Student: Here is the target, a bacterial HMA domain-containing protein: MGISQEYAVRGMTCDHCVIAVTEEISALSGVISVDVDLVVNGNSRVSVASEHPLDANLVRVAVDEAGYEISD

And here is the starting antibody Fv: VH: EVQLVESGGGLVKPGGSLRLSCAASGFTFSDHRMHWVRQTPEKRLEWVATITRKGILKYFPDSVKGRFTISRDNAKNSLYLQMNSLRAEDTAVYYCARSPEGKGSRGYNAMVVWGQGTTVTVSS VL: DIVMTQTPLSLSVTPGQPASISCKSSQRLTRLFGYQSLNWYLQKPGQSPQLLIYYASNRFSGVPDRFSGSGSGTDFTLKISRVEAEDVGVYYCMQVRKYPYTFGGGTKVEIK

In silico complex, binder last:
Amino acid sequence: MGISQEYAVRGMTCDHCVIAVTEEISALSGVISVDVDLVVNGNSRVSVASEHPLDANLVRVAVDEAGYEISD
Amino acid sequence: EVQLVESGGGLVKPGGSLRLSCAASGFTFSDHRMHWVRQTPEKRLEWVATITRKGILKYFPDSVKGRFTISRDNAKNSLYLQMNSLRAEDTAVYYCARSPEGKGSRGYNAMVVWGQGTTVTVSS
Amino acid sequence: DIVMTQTPLSLSVTPGQPASISCKSSQRLTRLFGYQSLNWYLQKPGQSPQLLIYYASNRFSGVPDRFSGSGSGTDFTLKISRVEAEDVGVYYCMQVRKYPYTFGGGTKVEIK
Repeated sequence: MGISQEYAVRGMTCDHCVIAVTEEISALSGVISVDVDLVVNGNSRVSVASEHPLDANLVRVAVDEAGYEISD
Repeated sequence: EVQLVESGGGLVKPGGSLRLSCAASGFTFSDHRMHWVRQTPEKRLEWVATITRKGILKYFPDSVKGRFTISRDNAKNSLYLQMNSLRAEDTAVYYCARSPEGKGSRGYNAMVVWGQGTTVTVSS
Repeated sequence: DIVMTQTPLSLSVTPGQPASISCKSSQRLTRLFGYQSLNWYLQKPGQSPQLLIYYASNRFSGVPDRFSGSGSGTDFTLKISRVEAEDVGVYYCMQVRKYPYTFGGGTKVEIK
């Protein structure tokens, strides 16, 4: 059983962007799966299933490492 | 010329500590994830640590987690591996390695530049 | 952890003949859009490892076209169509699907 959290991520334009975000978030402790609904020129929806609530700052760092930004 | 040069290897007794350095040149160091990979006397390769571009996220296998720390100084183009509580099994040649440059395009997570290695021997 | 098993442990090849190296993973290495999170490295005698193949089948810059990678899921193959003297060394596969990253045990290629 897990927790699902959603994030809005801007700047994603292609399949490689989806892979990069998915990989960086998946590497965080407790992440079970990541699903990305890509929206070019807008906010893509990133749904994260995890064993425990994720530290929002670490998710933001992971998205930044992939090259993108979480929208506030 | 792109170059990675490791230093700091040597002979140390079990339970001891050692700090490895990797000096980078010829590229924009802060644009790349960095790694340590070791090669045992039996020639097996083992991934040891990864650090992200800004140095905030760090990853380790269970075999070294809690004993090894990875860090970087982007102003000095330098990567470090602090190794504590060393064991005989840590005896290896330690390589630093660099990922491809650039945001968002690191999907294949390869180690595209390797240093020449520095030897760590942990022995009584 | 994902266990990577390489076979054979070594092979001895007549110059100009093909070689084939197998790498099997304990878990699927397929990521989104079908990319395979498997890389191949060569370590020539006295040298550091060097990247040959990424995403299971893409040759890295400067790698001769006699090297080819294939496979998906859990089964991967590196082929050398005609082995040359400079191809001698130890070949390693590496999964980068999830931490901890893990290598195969290596395959030593020698010339007869």

How does it sit on the target?

Tutor: All structures and binding outcomes here are computed by a model, not measured. H: and L: mark the antibody's heavy and light chains, each numbered sequentially, and residues without a prefix belong to the target.

The Fv lies across a largely helical, acidic surface. H:Arg33, H:Arg53, H:Lys54 and L:Arg31 form salt bridges with Glu24, Glu65, Asp64 and Glu23, respectively. In CDR-H2, H:Ile56 and H:Leu57 cover a nonpolar patch around Val61, while L:Phe33 and L:Tyr35 of CDR-L1 gather around Ile19.

Student: What does H:T52R/L:R31I do?

Tutor: It ranks better and becomes the current lead. In CDR-H2, H:Arg52 keeps the threonine's contact with Glu65 and reaches Glu24 for a salt bridge. In CDR-L1, L:Ile31 gives up the bridge to Glu23 and only grazes Ile19. The new charge pair may outweigh the lost one, but neither edit is tested alone.

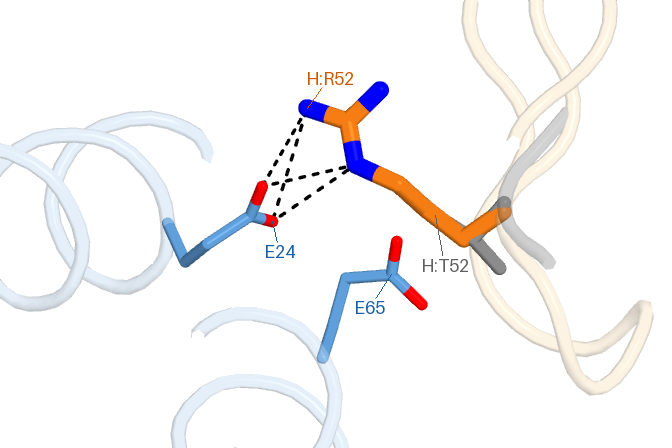
H:T52R beside Glu24 and Glu65, with the old side chain gray, the new one orange and target residues blue. The close-ups each come from a single predicted structure, whose polar contacts are dashed; the description keeps to bonds found in a majority of the models.

Student: And adding H:I56E/L:Y35M to that lead?

Tutor: Predicted affinity decreases, so the lead stands. L:Tyr35 hydrogen-bonds to His16 and rests against it and Ile19, whereas methionine merely brushes Ile19. H:Glu56 still meets Val61, but places a charge against a nonpolar side chain. Either change could contribute.

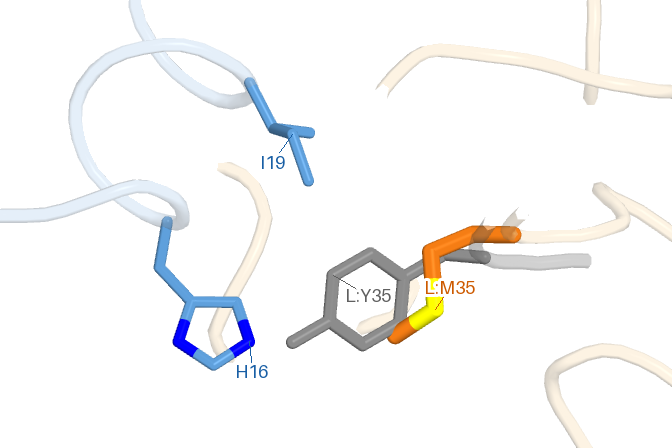
L:Y35M with His16 and Ile19.

Student: How does H:K54H/H:S105F fare?

Tutor: This candidate ranks worse. Histidine, shorter than lysine and mostly neutral, loses the salt bridge to Asp64. In CDR-H3, H:Phe105 lies against His16 and Ile19 but cannot make the serine's hydrogen bond to the His16 backbone. H:Arg53 also loses backbone hydrogen bonds with Glu65, and a new bridge from H:Lys103 to Asp64 apparently does not compensate.

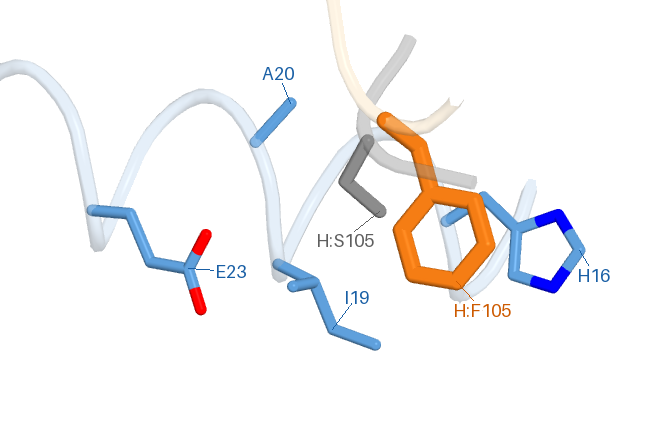
H:S105F among His16, Ile19, Ala20 and Glu23.

Student: What about H:Y108N/L:F33H/L:Y55H?

Tutor: It is expected to be a weaker binder. L:Phe33 spans Asp15, Val18 and Ile19, while the more polar histidine retains only Asp15. The replacements at H:108 and L:55 lose the tyrosines' faint contacts, and L:Leu32 leaves Thr22. Uncovering the nonpolar Val18 and Ile19 is a plausible cost.

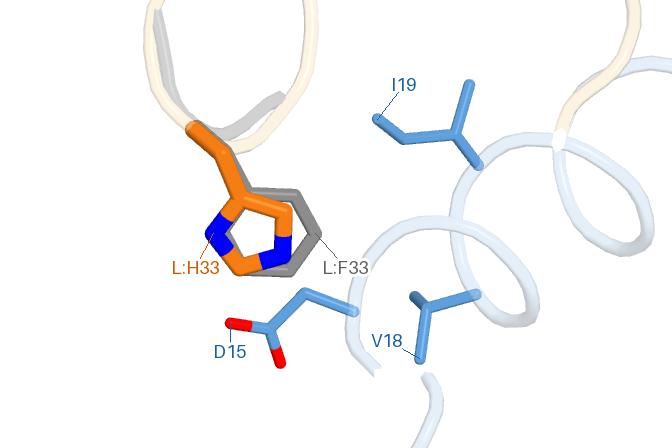
L:F33H with Asp15, Val18 and Ile19.

Student: What happens with H:R33N/L:Y55L?

Tutor: The pair is expected to reduce affinity. In the current lead, H:Arg33 of CDR-H1 bridges Glu24 and Glu65, which the short, neutral asparagine hardly reaches. L:Tyr55 in CDR-L2 has only marginal contacts to lose, so the missing charge is the likelier cause.

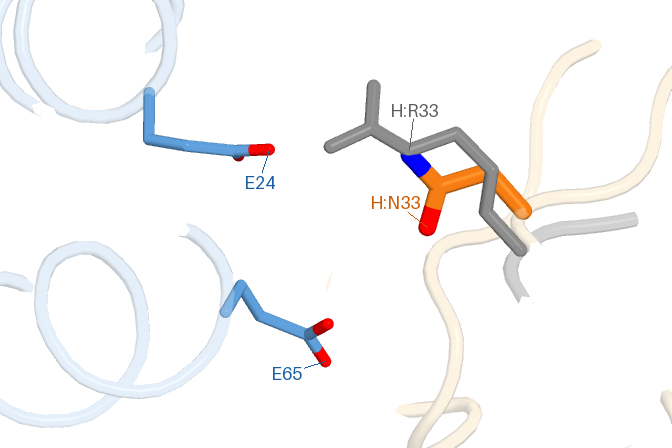
H:R33N beside Glu24 and Glu65.

Student: And H:R52H/H:L57Y/L:F33V?

Tutor: That ranks far worse. H:His52 hydrogen-bonds to Glu65 but loses the Glu24 salt bridge. H:Tyr57 keeps Val61 but not Ala62, and the small L:Val33 makes none of the phenylalanine's contacts. The pose also shifts, with H:Ile56 leaving Val61 and H:Tyr59 leaving Ala27, so the loss cannot be assigned to one edit.

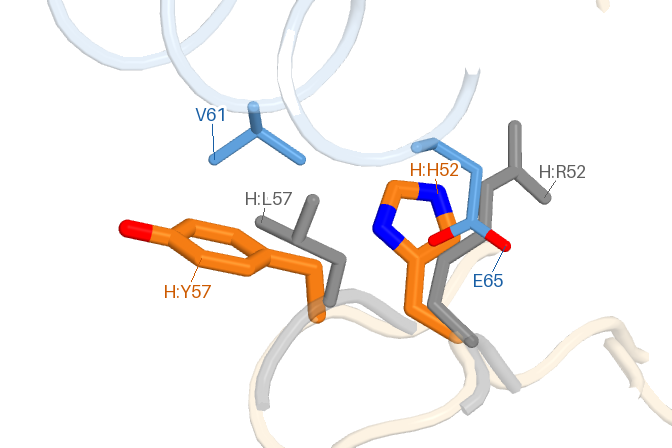
H:R52H/H:L57Y near Val61 and Glu65, with the old binder overlaid on the new pose.

Student: What comes of H:R106E/H:N109S?

Tutor: Predicted affinity increases, and both CDR-H3 edits join the current lead. H:Arg106 only skims His16, and the glutamate has no stable contact. H:Ser109 preserves the asparagine's hydrogen bond to Glu23. Those contacts do not explain the gain, which may be indirect: H:Tyr108 now settles against Ala20 and hydrogen-bonds to Glu24, and L:Ile31 meets Ile19, although H:Arg33 loses its Glu24 bridge.

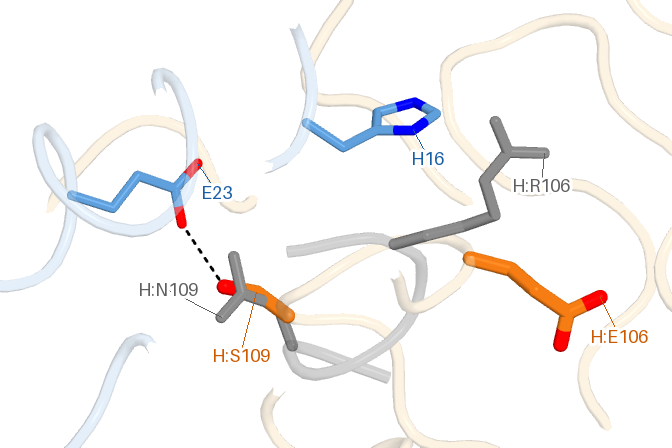
H:R106E/H:N109S with His16 and Glu23.

Student: How does H:R33N/H:R53N/H:Y108R compare with that lead?

Tutor: It is expected to be a far weaker binder. H:Arg53 holds Glu65 through a salt bridge and hydrogen-bonds to the backbone of Asp64 and Glu65. Asparagine keeps only the bond from its own backbone to Glu65, and H:Asn33 scarcely reaches that residue. H:Arg108 gains bridges to Glu23 and Glu24, but the loosened hold around Glu65 probably dominates.

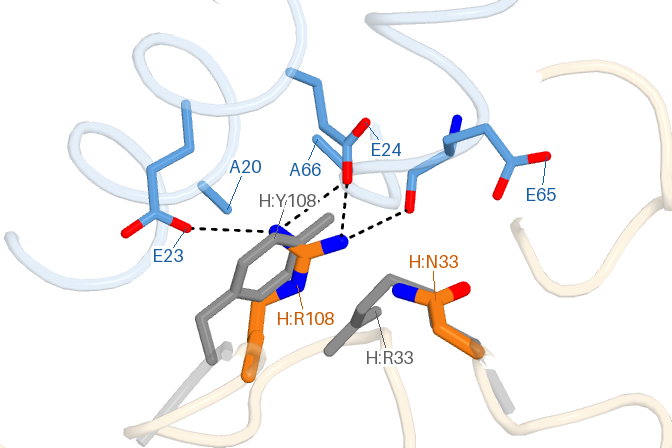
H:R33N/H:Y108R near Ala20, Glu23, Glu24 and Glu65.

Student: What about H:I56V/H:L57V/H:Y59R?

Tutor: Predicted affinity decreases sharply. Neither valine keeps a steady contact, so the isoleucine's and leucine's cover over Val61 and Ala62 is gone. H:Arg59 trades the tyrosine's packing against Ala27 for a hydrogen bond to its backbone. Valine is still nonpolar, which suggests that this patch needs reach as well as hydrophobicity.

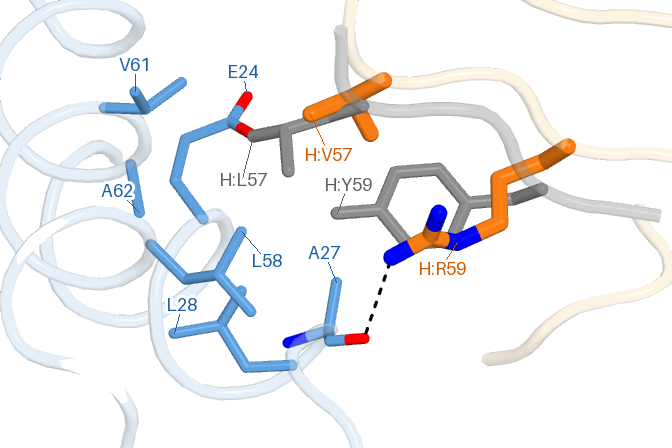
H:L57V/H:Y59R near Ala27, Leu28, Val61 and Ala62.

Student: And H:K54D/H:Y108R/L:F33Y?

Tutor: The candidate ranks worse. H:Asp54 replaces a salt bridge with a negative charge beside Asp64, a likely source of repulsion. H:Arg108 again pairs with Glu23 and Glu24, and L:Tyr33 covers the same residues as phenylalanine.

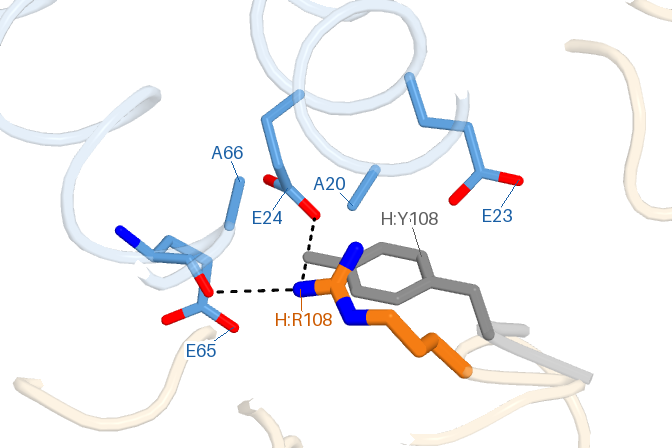
H:Y108R with Ala20, Glu23, Glu24 and Glu65.

Student: What does H:R52I/H:K103R do?

Tutor: It ranks about the same, so the lead is unchanged. H:Ile52 stays against Glu65 but loses Glu24, which H:Arg33 picks up. H:Arg103 only grazes Gly67, where the lysine sits snugly, and H:Ser109 loses its hydrogen bond. H:Arg52 may be dispensable when another arginine serves Glu24.

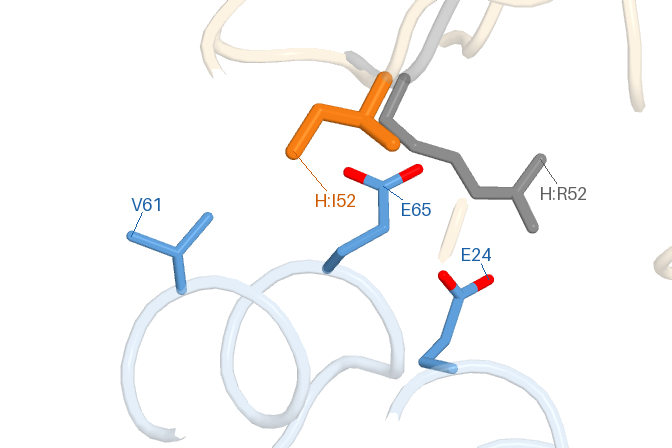
H:R52I beside Glu24, Val61 and Glu65.

Student: How about H:G104A/H:Y108V?

Tutor: These edits are expected to reduce affinity. Valine loses the tyrosine's contact with Ala20 and its hydrogen bond to Glu24, probably because it is too short and has no polar tip. H:Ala104 loses only a faint contact with Tyr68, though replacing glycine could also constrain the loop.

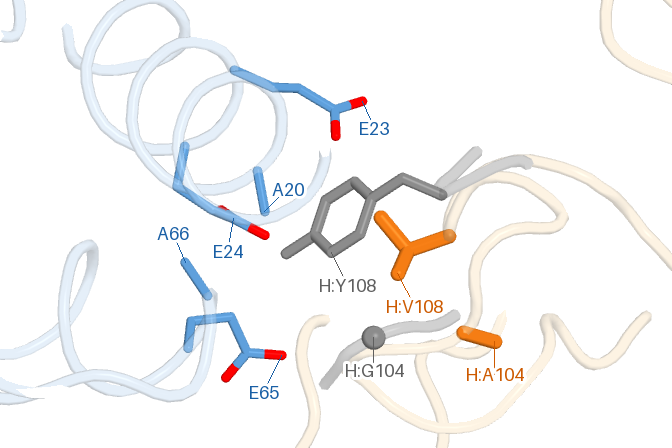
H:G104A/H:Y108V near Ala20, Glu23, Glu24 and Ala66.

Student: What if the edits are just H:Y108R/L:F33Y?

Tutor: Predicted affinity is essentially unchanged, and the lead stays. L:Tyr33 preserves the ring's contacts, and H:Arg108 bridges Glu23 and Glu24, while L:Ile31 slips off Ile19 and H:Arg33 moves from Glu65 to Glu24. Extra salt bridges thus need not bring a net gain. This candidate differs from H:K54D/H:Y108R/L:F33Y only at H:54, which ties that earlier decrease to the aspartate.

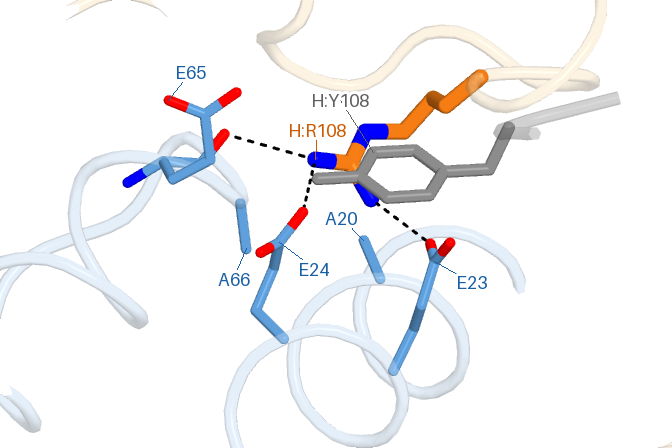
H:Y108R among Ala20, Glu23, Glu24, Glu65 and Ala66.

Student: And H:R52M/L:L32W/L:Y35N?

Tutor: It ranks far worse. H:Met52 touches both Glu24 and Glu65 but forms no salt bridge. L:Trp32 extends beyond the leucine's Thr22 contact to Val18, Asp35 and Val36, yet L:Asn35 loses His16 and L:Phe33 loses Ile19. Since an earlier candidate tolerates a neutral residue at H:52, disruption of CDR-L1 seems the likelier cause.

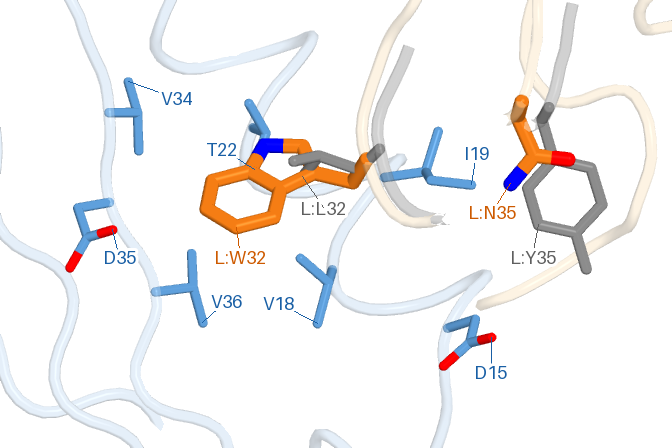
L:L32W/L:Y35N near Val18, Ile19, Thr22, Asp35 and Val36.

Student: What happens with H:R52T/H:Y108R/H:S109N?

Tutor: It is expected to be a stronger binder and becomes the current lead. H:Thr52 and H:Asn109 restore the starting residues, contacting Glu65 and Glu23 respectively. H:Arg108 keeps the tyrosine's contact with Ala20 and bridges Glu23 and Glu24, while H:Arg33 regains Glu24 and H:Leu57 regains Leu28. Perhaps H:Arg108 helps more without H:Arg52 competing for Glu24, but H:109 changes too, so this remains an inference.

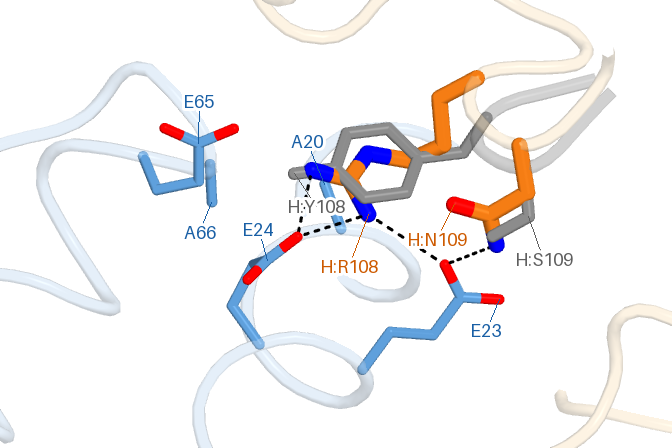
H:Y108R/H:S109N with Ala20, Glu23, Glu24 and Glu65.

Student: Which design ranks best overall?

Tutor: That one, and it ranks far better than the start. Its net edits are H:R106E/H:Y108R/L:R31I. In its confidently predicted interface, H:Glu106 rests against His16 and L:Ile31 against Ile19.

Its sequence is: VH: EVQLVESGGGLVKPGGSLRLSCAASGFTFSDHRMHWVRQTPEKRLEWVATITRKGILKYFPDSVKGRFTISRDNAKNSLYLQMNSLRAEDTAVYYCARSPEGKGSEGRNAMVVWGQGTTVTVSS VL: DIVMTQTPLSLSVTPGQPASISCKSSQRLTILFGYQSLNWYLQKPGQSPQLLIYYASNRFSGVPDRFSGSGSGTDFTLKISRVEAEDVGVYYCMQVRKYPYTFGGGTKVEIK

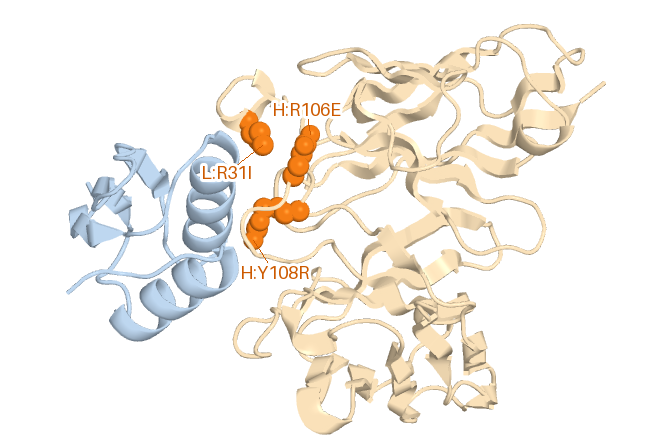
The final complex, with the target pale blue, the binder pale orange and side chains that differ from the start as orange spheres.

Student: So what does this target want from a binder?

Tutor: The predictions favor long, positive side chains facing its acidic residues: H:Arg33 and H:Arg53 around Glu65, H:Lys54 at Asp64, and H:Arg108 at Glu23 and Glu24, the last in combination with H:Thr52 and H:Asn109. They also favor nonpolar side chains long enough to cover the Val61 patch, as H:Ile56 and H:Leu57 do, with H:Tyr59 on Ala27. Aromatic rings at L:33 and L:35 suit the surface around His16, Val18 and Ile19.

The clearest thing to avoid is a negative charge at H:54. Candidates also rank worse when they put asparagine in place of H:Arg33 or H:Arg53, shorten the nonpolar CDR-H2 residues, put a small residue at H:108, or replace the CDR-L1 rings with smaller or nonaromatic groups. Those edits come in combinations, so their individual costs are less certain.